# Mutating a minibinder against a cyanobacterial CapF domain protein

The starting design is a helical minibinder of 74 residues that lays its second and third helices across the target's strands. The target is a capsular polysaccharide assembling protein CapF C-terminal domain-containing protein from Cyanobacteriota, possibly just one domain of it. All structures and binding outcomes here are computed, not measured.

Target sequence: MKRFLSQAMNVDHRGCFWTALDQPWAEVNYVETLANKVRGNHYHQYTYELFFIISGEIEISIESLQSGERTTFLATKGEQILIEPYELHTFRTKTNAQWIAMLSQKIDPHNPDFHRLSSAAPAHQEGDIDVGLPSLVPTQPLSLLDN

Starting design: MKLTEEELDELAKEMNELMKEVKKEFPESIAVVMMKAMTAALENYLEYKKDGGFLYKLLEALKEFAKELKEEKK

Predicted structure:
């Protein structure tokens, strides 16, 4: 996991520059979540996911499945959180919150790169989960005739 | 939602104007993530020609974010 706000990412004797997560993002989602809700509790095997906090206060819990290291912190407006493969992540909103989630690979509906610890998900169903999956907010009219 | 050519041109113009302000007022890391988000959203719209409402939603959210952050940093 990498967490940024406004720090120089590369510094040498000539000065500094920022590597803006030097990869194209294949999918972007805008997420709105009411206060006191839970999203996530999953990890990716291949996909990097960048969260950019637009508004609100979110308690973020991350567990590396490779090292077992666990981190919990409060994220607020302007923070960027890069979730790496095999990092189990859970968002618990403390206020109404909004964030952008970008994925390094598009979601393949036939084989989505979203995985859960089956014994670790006591109350949640797979369909309730993703902090970075298609936004529930973008209105897309059912009628294609108006296009 | 499918956008007209005029609507798309106006959105692109507003995105450019926002980015000019953001690059001047904010740390580069914030400006770059905003640019990458808008670029990815616009590219998805141009490729699939759907979810045009998302572009408006994203732009409005980023404009409000920039406004609020600027007020807090003064």
């Amino acid at each position: 996991m990498k967490r940024f706000l406004s720090q120089a990412m590369n510094v040498d004797h000539r000065g500094c520059f920022w590597t803006a997560l030097d990869q194209p993002w294949a999918e972007v989602n805008y997420v709105e979540t009411l206060a006191n809700k839970v999203r996530g509790n999953h990890y990716h095997q291949y996909t990097y996911e960048l969260f950019f906090i637009i508004s609100g206060e979110i308690e973020i819990s991350i567990e590396s499945l490779q090292s077992g290291e666990r981190t919990t912190f409060l994220a607020t407006k302007g923070e960027q959180i890069l979730i790496e493969p095999y990092e189990l992540h859970t968002f618990r909103t403390k206020t109404n919150a909004q964030w952008i989630a970008m994925l390094s690979q598009k979601i393949d509906p036939h084989n989505p790169d979203f995985h859960r610890l089956s014994s670790a998900a006591p109350a949640h169903q797979e369909g309730d989960i993703d902090v970075g999956l298609p936004s529930l907010v973008p209105t897309q009219p059912l009628s294609l005739l108006d296009n | 939602m499918k956008l007209t050519e005029e609507e798309l041109d106006e959105l692109a113009k507003e995105m450019n104007e926002l980015m000019k302000e953001v690059k001047k007022e904010f740390p580069e890391s914030i400006a770059v993530v905003m640019m990458k988000a808008m670029t990815a959203a616009l590219e998805n719209y141009l490729e699939y020609k759907k979810d045009g409402g998302f572009l408006y939603k994203l732009l409005e959210a980023l404009k409000e974010f920039a406004k609020e952050l600027k007020e807090e940093k003064k």

Binder residues Val33, Met34 and Phe65 gather around target Phe52, while the binder's Ala37, Leu58 and Leu62 cover target Ile100. Each trial mutates the incumbent, the best design so far, and is compared with it.

## V33Q

Binder Val33, in helix 2, rests against target Phe52 and Gln80. Does glutamine here make a weaker binder?

Yes, a much weaker one is predicted, and no reliable pose emerges. A longer, polar side chain probably suits the aromatic surface poorly.

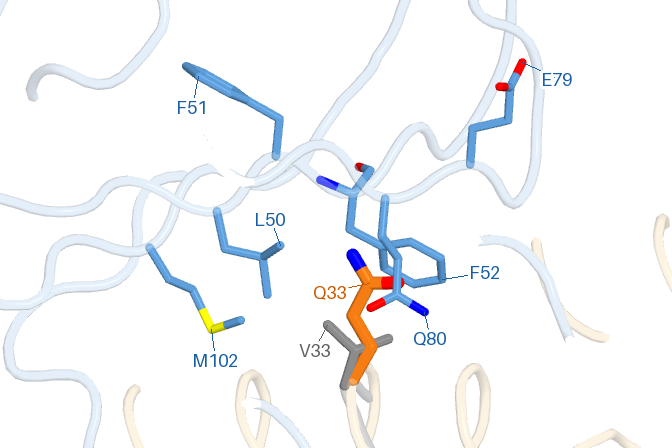
V33Q overlaid on the incumbent's pose, with the old side chain gray, the new one orange, and target Leu50, Phe51, Phe52, Glu79, Gln80 and Met102 blue. Throughout, dashed lines are the polar contacts of just the one model drawn; the text follows the consensus of the predictions, so the two can differ.

## K50V

Binder Lys50 lies in a loop and has no consistent target contact. Does valine strengthen the binder's hold?

No, predicted binding weakens, and the binder's placement becomes uncertain. The contacts do not explain why.

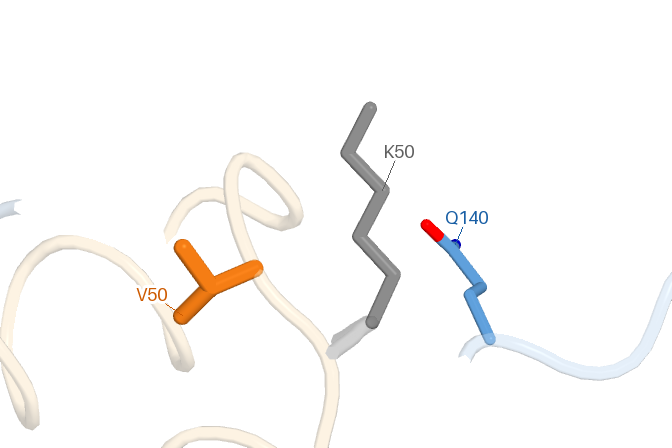
K50V overlaid on the incumbent's pose, with target Gln140.

## A41L+E72N

Binder Ala41, in helix 2, grazes target Val28, and binder Glu72, in helix 3, forms a salt bridge with target Lys77. What is the expected effect of A41L+E72N?

Binding is expected to fall sharply, with no dependable pose. Crowding by leucine, loss of the charge pair, or both could be responsible.

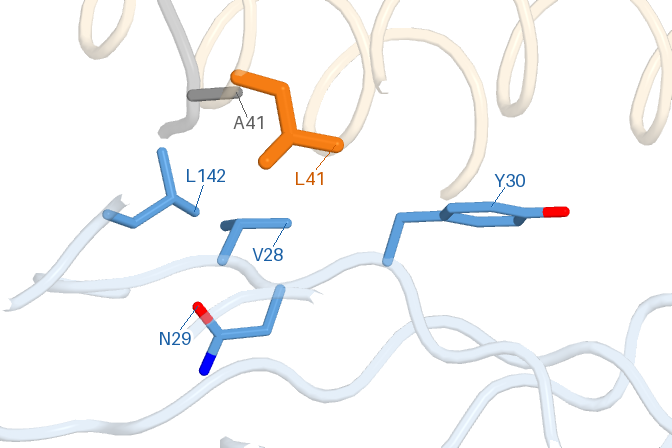
A41L with target Val28, Asn29, Tyr30 and Leu142.

## A37L

Binder Ala37, in helix 2, sits against target Ile100. Does leucine weaken binding?

Yes, the predicted loss is large, and the binder finds no clear placement. The space that holds alanine's methyl group is probably too small for leucine.

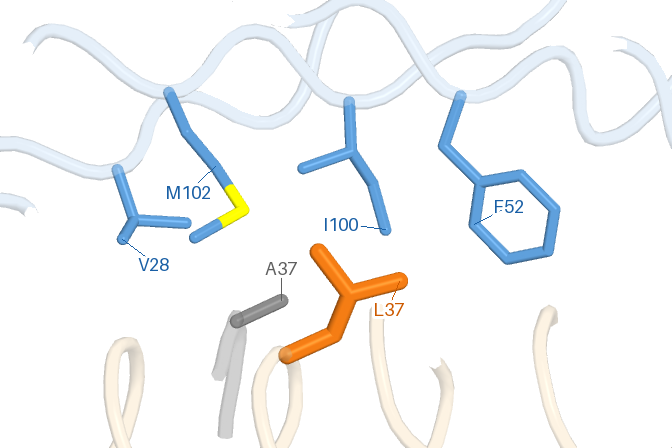
A37L with target Val28, Phe52, Ile100 and Met102.

## L58Y

Binder Leu58 meets target Ile100 from helix 3. Does tyrosine tighten the grip?

No, modelled binding is far weaker, without a trustworthy pose. A rigid ring tipped with a hydroxyl may be hard to accommodate at this nonpolar contact.

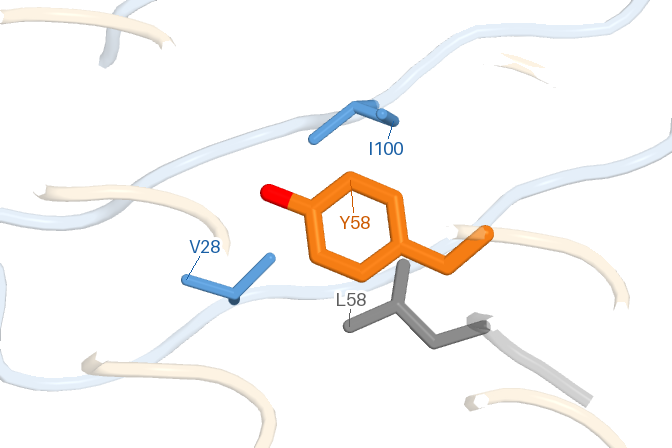
L58Y with target Val28 and Ile100.

## F54S

Binder Phe54, in helix 3, lies across target Val28, Asn29 and Tyr30. What should serine do to binding?

It is expected to diminish binding greatly, and the pose is unresolved. Removing that packing with nothing to compensate is a plausible cause.

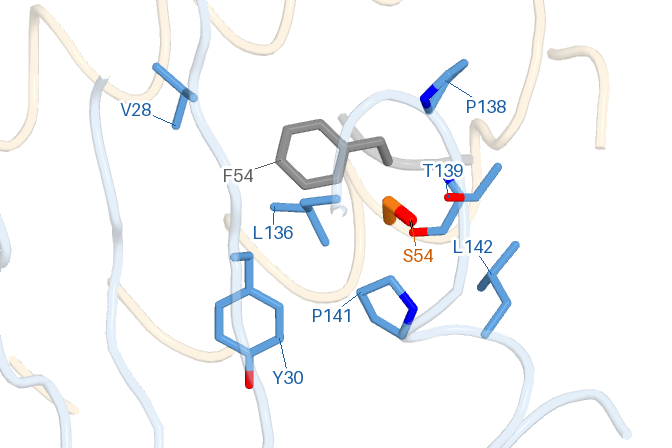
F54S with target Val28, Tyr30, Leu136, Pro138, Thr139, Pro141 and Leu142.

## K57V+F65M

In helix 3, binder Lys57 touches target Tyr30 and pairs with target Glu32, while binder Phe65 contacts target Phe52, Ile54, Lys77 and Gly78. Does K57V+F65M make a weaker binder?

Yes, far weaker by prediction, with no reliable placement. Valine cannot form the salt bridge and methionine lacks the ring, but this trial cannot separate their effects.

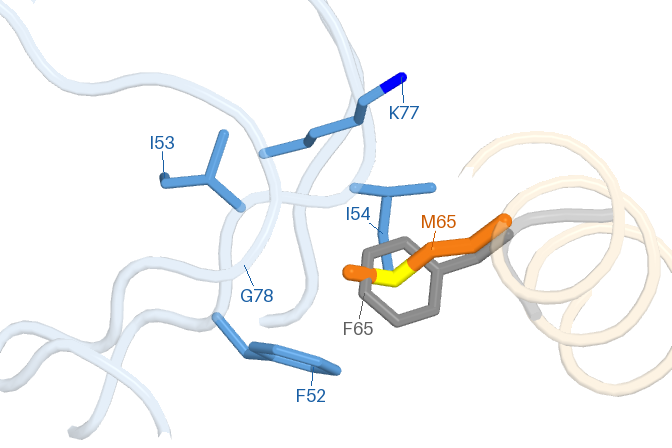
F65M with target Phe52, Ile53, Ile54, Lys77 and Gly78.

## M34I

Binder Met34, in helix 2, leans on target Phe52. Does isoleucine strengthen binding?

No, computed binding gets weaker. Isoleucine still reaches target Phe52, but the pose shifts, suggesting that a branched side chain fits less comfortably than flexible methionine.

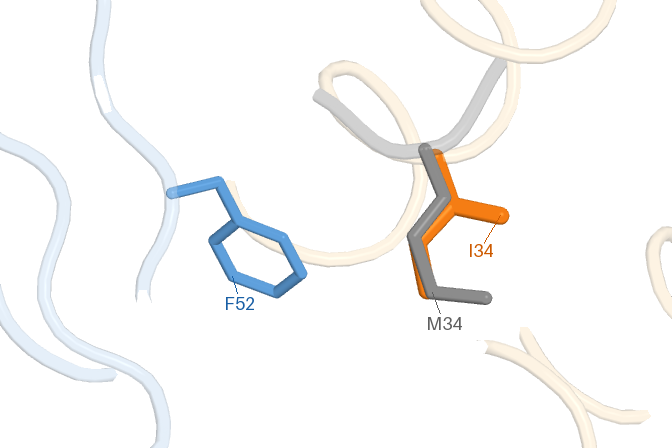
M34I with target Phe52.

## F65A

Binder Phe65 nestles among target Phe52, Ile54, Lys77 and Gly78. What is expected from trimming it to alanine?

A large drop in binding is expected, and no convincing pose remains. A methyl group probably leaves most of this patch uncovered.

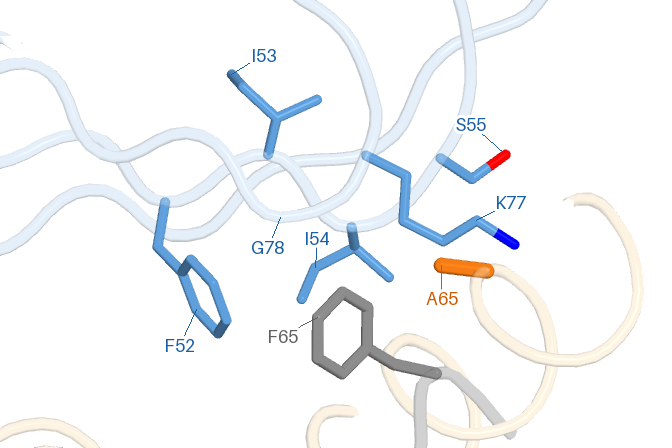
F65A overlaid on the incumbent's pose, with target Phe52, Ile53, Ile54, Ser55, Lys77 and Gly78.

## K2L+F54L

Binder Lys2, in a loop, makes no lasting target contact, while binder Phe54 covers target Val28, Asn29 and Tyr30. Does leucine at both positions weaken binding?

Yes, predicted binding is weaker. Binder Leu2 still has no regular partner, and binder Leu54 meets target Leu136 instead. The pose shifts, and binder Lys57 loses its salt bridge to target Glu32. Position 54 seems the likelier cause, though it is not isolated.

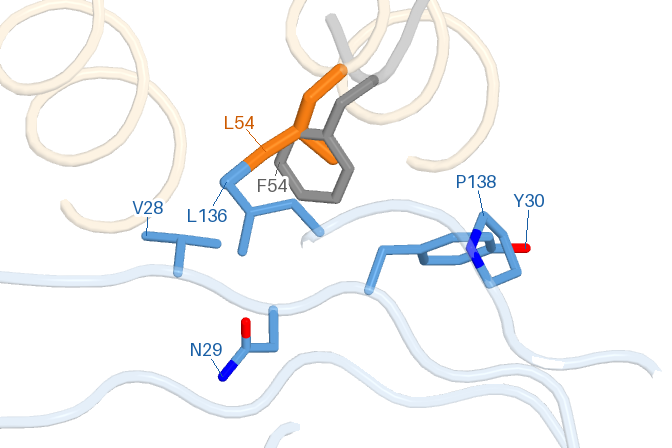
F54L with target Val28, Asn29, Tyr30, Leu136 and Pro138.

## F65W

Binder Phe65 occupies the patch beside target Phe52 and Ile54. Does tryptophan strengthen the hold there?

No, the predicted hold is much weaker and the pose uncertain. Being aromatic is apparently not enough, and the double ring may be too bulky.

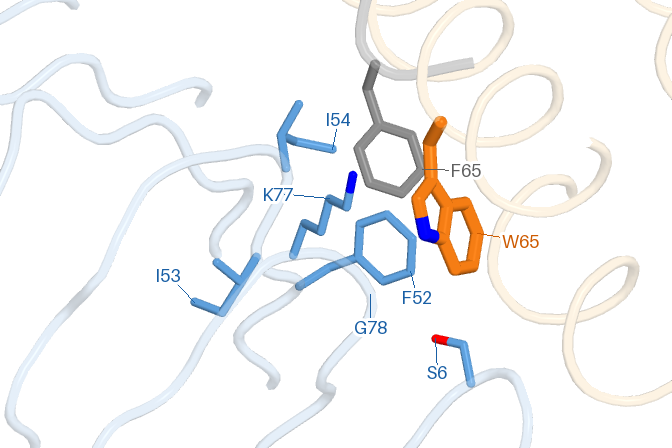
F65W with target Ser6, Phe52, Ile53, Ile54, Lys77 and Gly78.

## F65M

What is the expected effect of methionine alone in place of binder Phe65, on that same patch?

Binding is expected to diminish greatly, again with no settled pose. F65M therefore does harm even without K57V. Together with alanine and tryptophan, it suggests that the patch favors phenylalanine's size and flat shape. The starting design remains the incumbent.

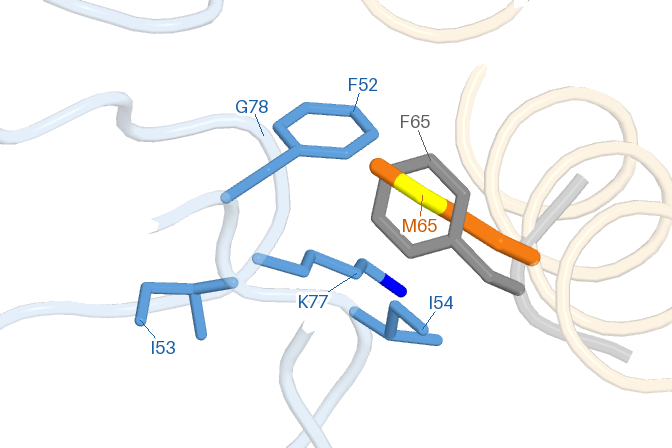
F65M with target Phe52, Ile53, Ile54, Lys77 and Gly78.

## F54Q+L58M

Binder Phe54 lies on target Val28, Asn29 and Tyr30, and one helical turn later binder Leu58 touches target Ile100. Does F54Q+L58M make a weaker binder?

No, it is predicted to be far stronger, in fact, and becomes the incumbent. Binder Gln54 only brushes target Tyr30, while binder Met58 spans target Tyr30 and Ile100. The pose shifts, bringing binder Ser29, Val32 and Ala41 against target Phe17, Leu21 and Val28, respectively, although binder Lys57 loses its salt bridge to target Glu32.

Flexible methionine may take over some of the departed ring's packing and let helix 2 settle closer. Neither mutation is tested alone, so the credit belongs to the pair.

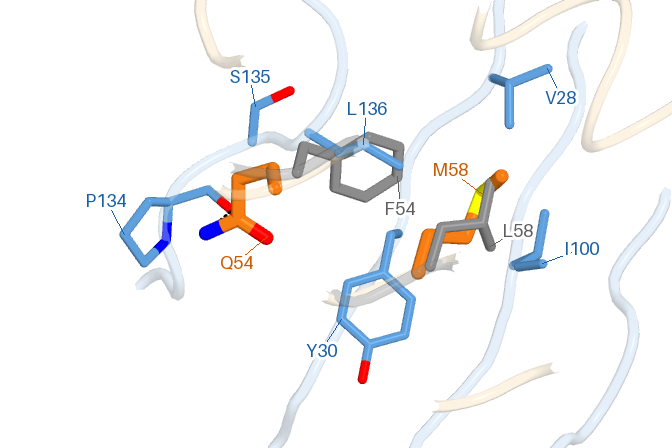
F54Q+L58M, with the old binder overlaid on the new pose, and target Val28, Tyr30, Ile100, Pro134, Ser135 and Leu136.

## I30M+V33A

In the new incumbent's helix 2, Ile30 touches target Ser6, and Val33 touches target Phe52 and Gln80. Does I30M+V33A strengthen binding?

No, modelled binding becomes far weaker. Binder Met30 reaches target Phe52, but binder Ala33 only skims target Phe52, Gln80 and Met102. Binder Ala37 gains contact with target Met102, while the contacts of binder Ser29 and Val32 with target Phe17 and Leu21 disappear. Thinner packing at position 33 may outweigh the gains, though either mutation could contribute.

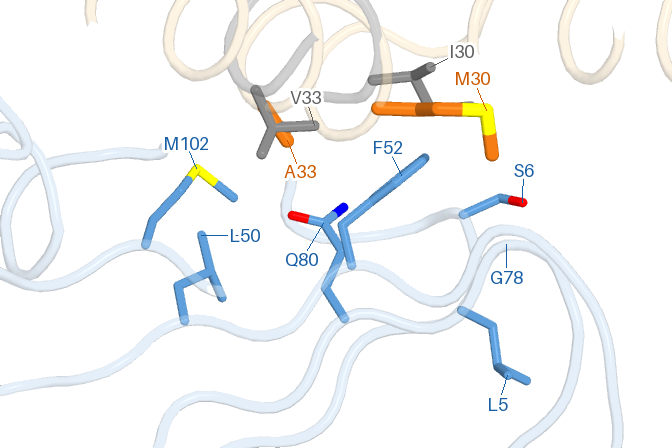
I30M+V33A with target Leu5, Ser6, Leu50, Phe52, Gly78, Gln80 and Met102.

## V33A

What is expected when only binder Val33, resting on target Phe52 and Gln80, becomes alanine?

Binding is expected to fall steeply, even without I30M. Alanine keeps just a faint contact with target Gln80, and binder Ala61 and Leu62 lose touch with target Ile54. Given the glutamine result too, this spot seems to need a nonpolar side chain of about valine's size.

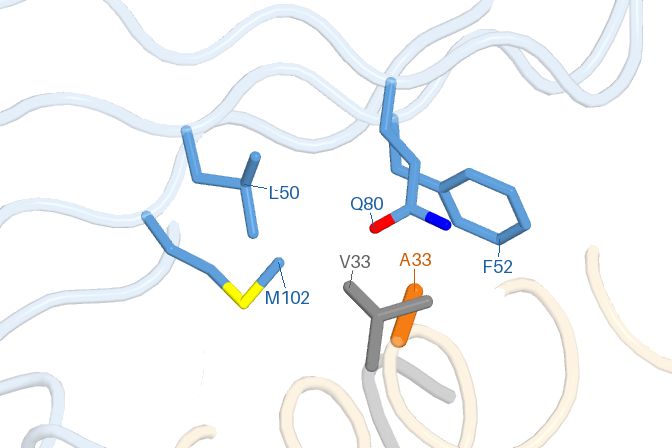
V33A with target Leu50, Phe52, Gln80 and Met102.

## A40V

Binder Ala40, in helix 2, contacts target Val28. Does valine here weaken binding?

No, predicted binding is stronger, and A40V joins F54Q+L58M in the incumbent. Valine reaches target Trp25, Ala26, Glu27 and Val28. Binder Asn44 gains a hydrogen bond to the backbone of target Val28, while binder Lys36 loses one to the backbone of target Leu21. The added bulk probably fills space that alanine leaves open.

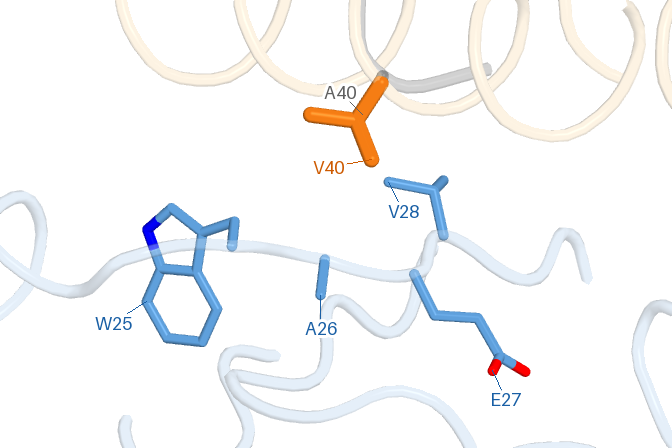
A40V with target Trp25, Ala26, Glu27 and Val28.

## K36T

Binder Lys36, in helix 2, now lies against target Trp25 and Met102. Does threonine strengthen the hold?

Yes, it strengthens predicted binding and is kept. Threonine retains both partners, while the pose shifts and binder Ser29 and Val32 leave target Phe17 and Leu21. A short, uncharged side chain may suit these largely nonpolar neighbors better, although the contacts alone do not explain the gain.

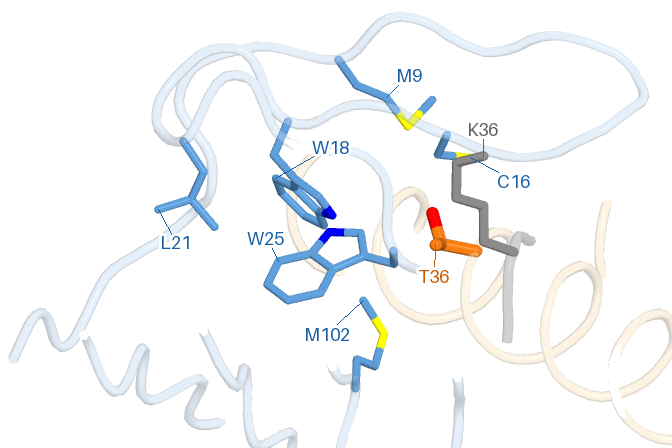
K36T with target Met9, Cys16, Trp18, Leu21, Trp25 and Met102.

## K36T+A40V+F54Q+L58M

Which design comes out best overall?

The one carrying these four mutations does. It has a confidently modelled interface and is predicted to bind far better than the starting design.

Final design: MKLTEEELDELAKEMNELMKEVKKEFPESIAVVMMTAMTVALENYLEYKKDGGQLYKMLEALKEFAKELKEEKK

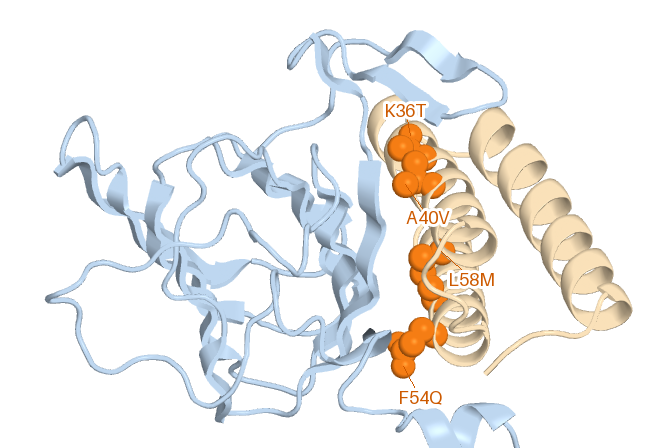
The final complex, with the target pale blue, the binder pale orange, and the side chains changed by K36T+A40V+F54Q+L58M as orange spheres.

## What does this target want from a binder?

The predictions favor closely fitted nonpolar side chains over target Phe52, Ile54 and Ile100. On the binder, that means compact valine at 33, flexible methionine at 34, small alanine at 37 and phenylalanine at 65, with Ala61 and Leu62 alongside. Near target Tyr30, they favor binder Gln54 and Met58 together. Near target Trp25, they favor threonine at binder position 36 and valine at 40.

Polar contacts border this core in the final model. Binder Ser29 hydrogen-bonds through its backbone to target Gln80, and binder Asn44 bonds to the backbone of target Ala26 and Val28. Salt bridges join binder Glu47 to target Lys106, binder Lys49 to target Glu27, and binder Glu68 and Glu72 to target Lys77, though no trial isolates their value.

The predictions argue against glutamine or alanine at binder position 33, isoleucine at 34, leucine at 37, valine at 50, serine alone at 54, tyrosine at 58, and every replacement tried at 65. They appear to favor fit over bulk: enlarging alanine to valine helps at 40, while enlarging it to leucine one turn away, at 37, is very costly.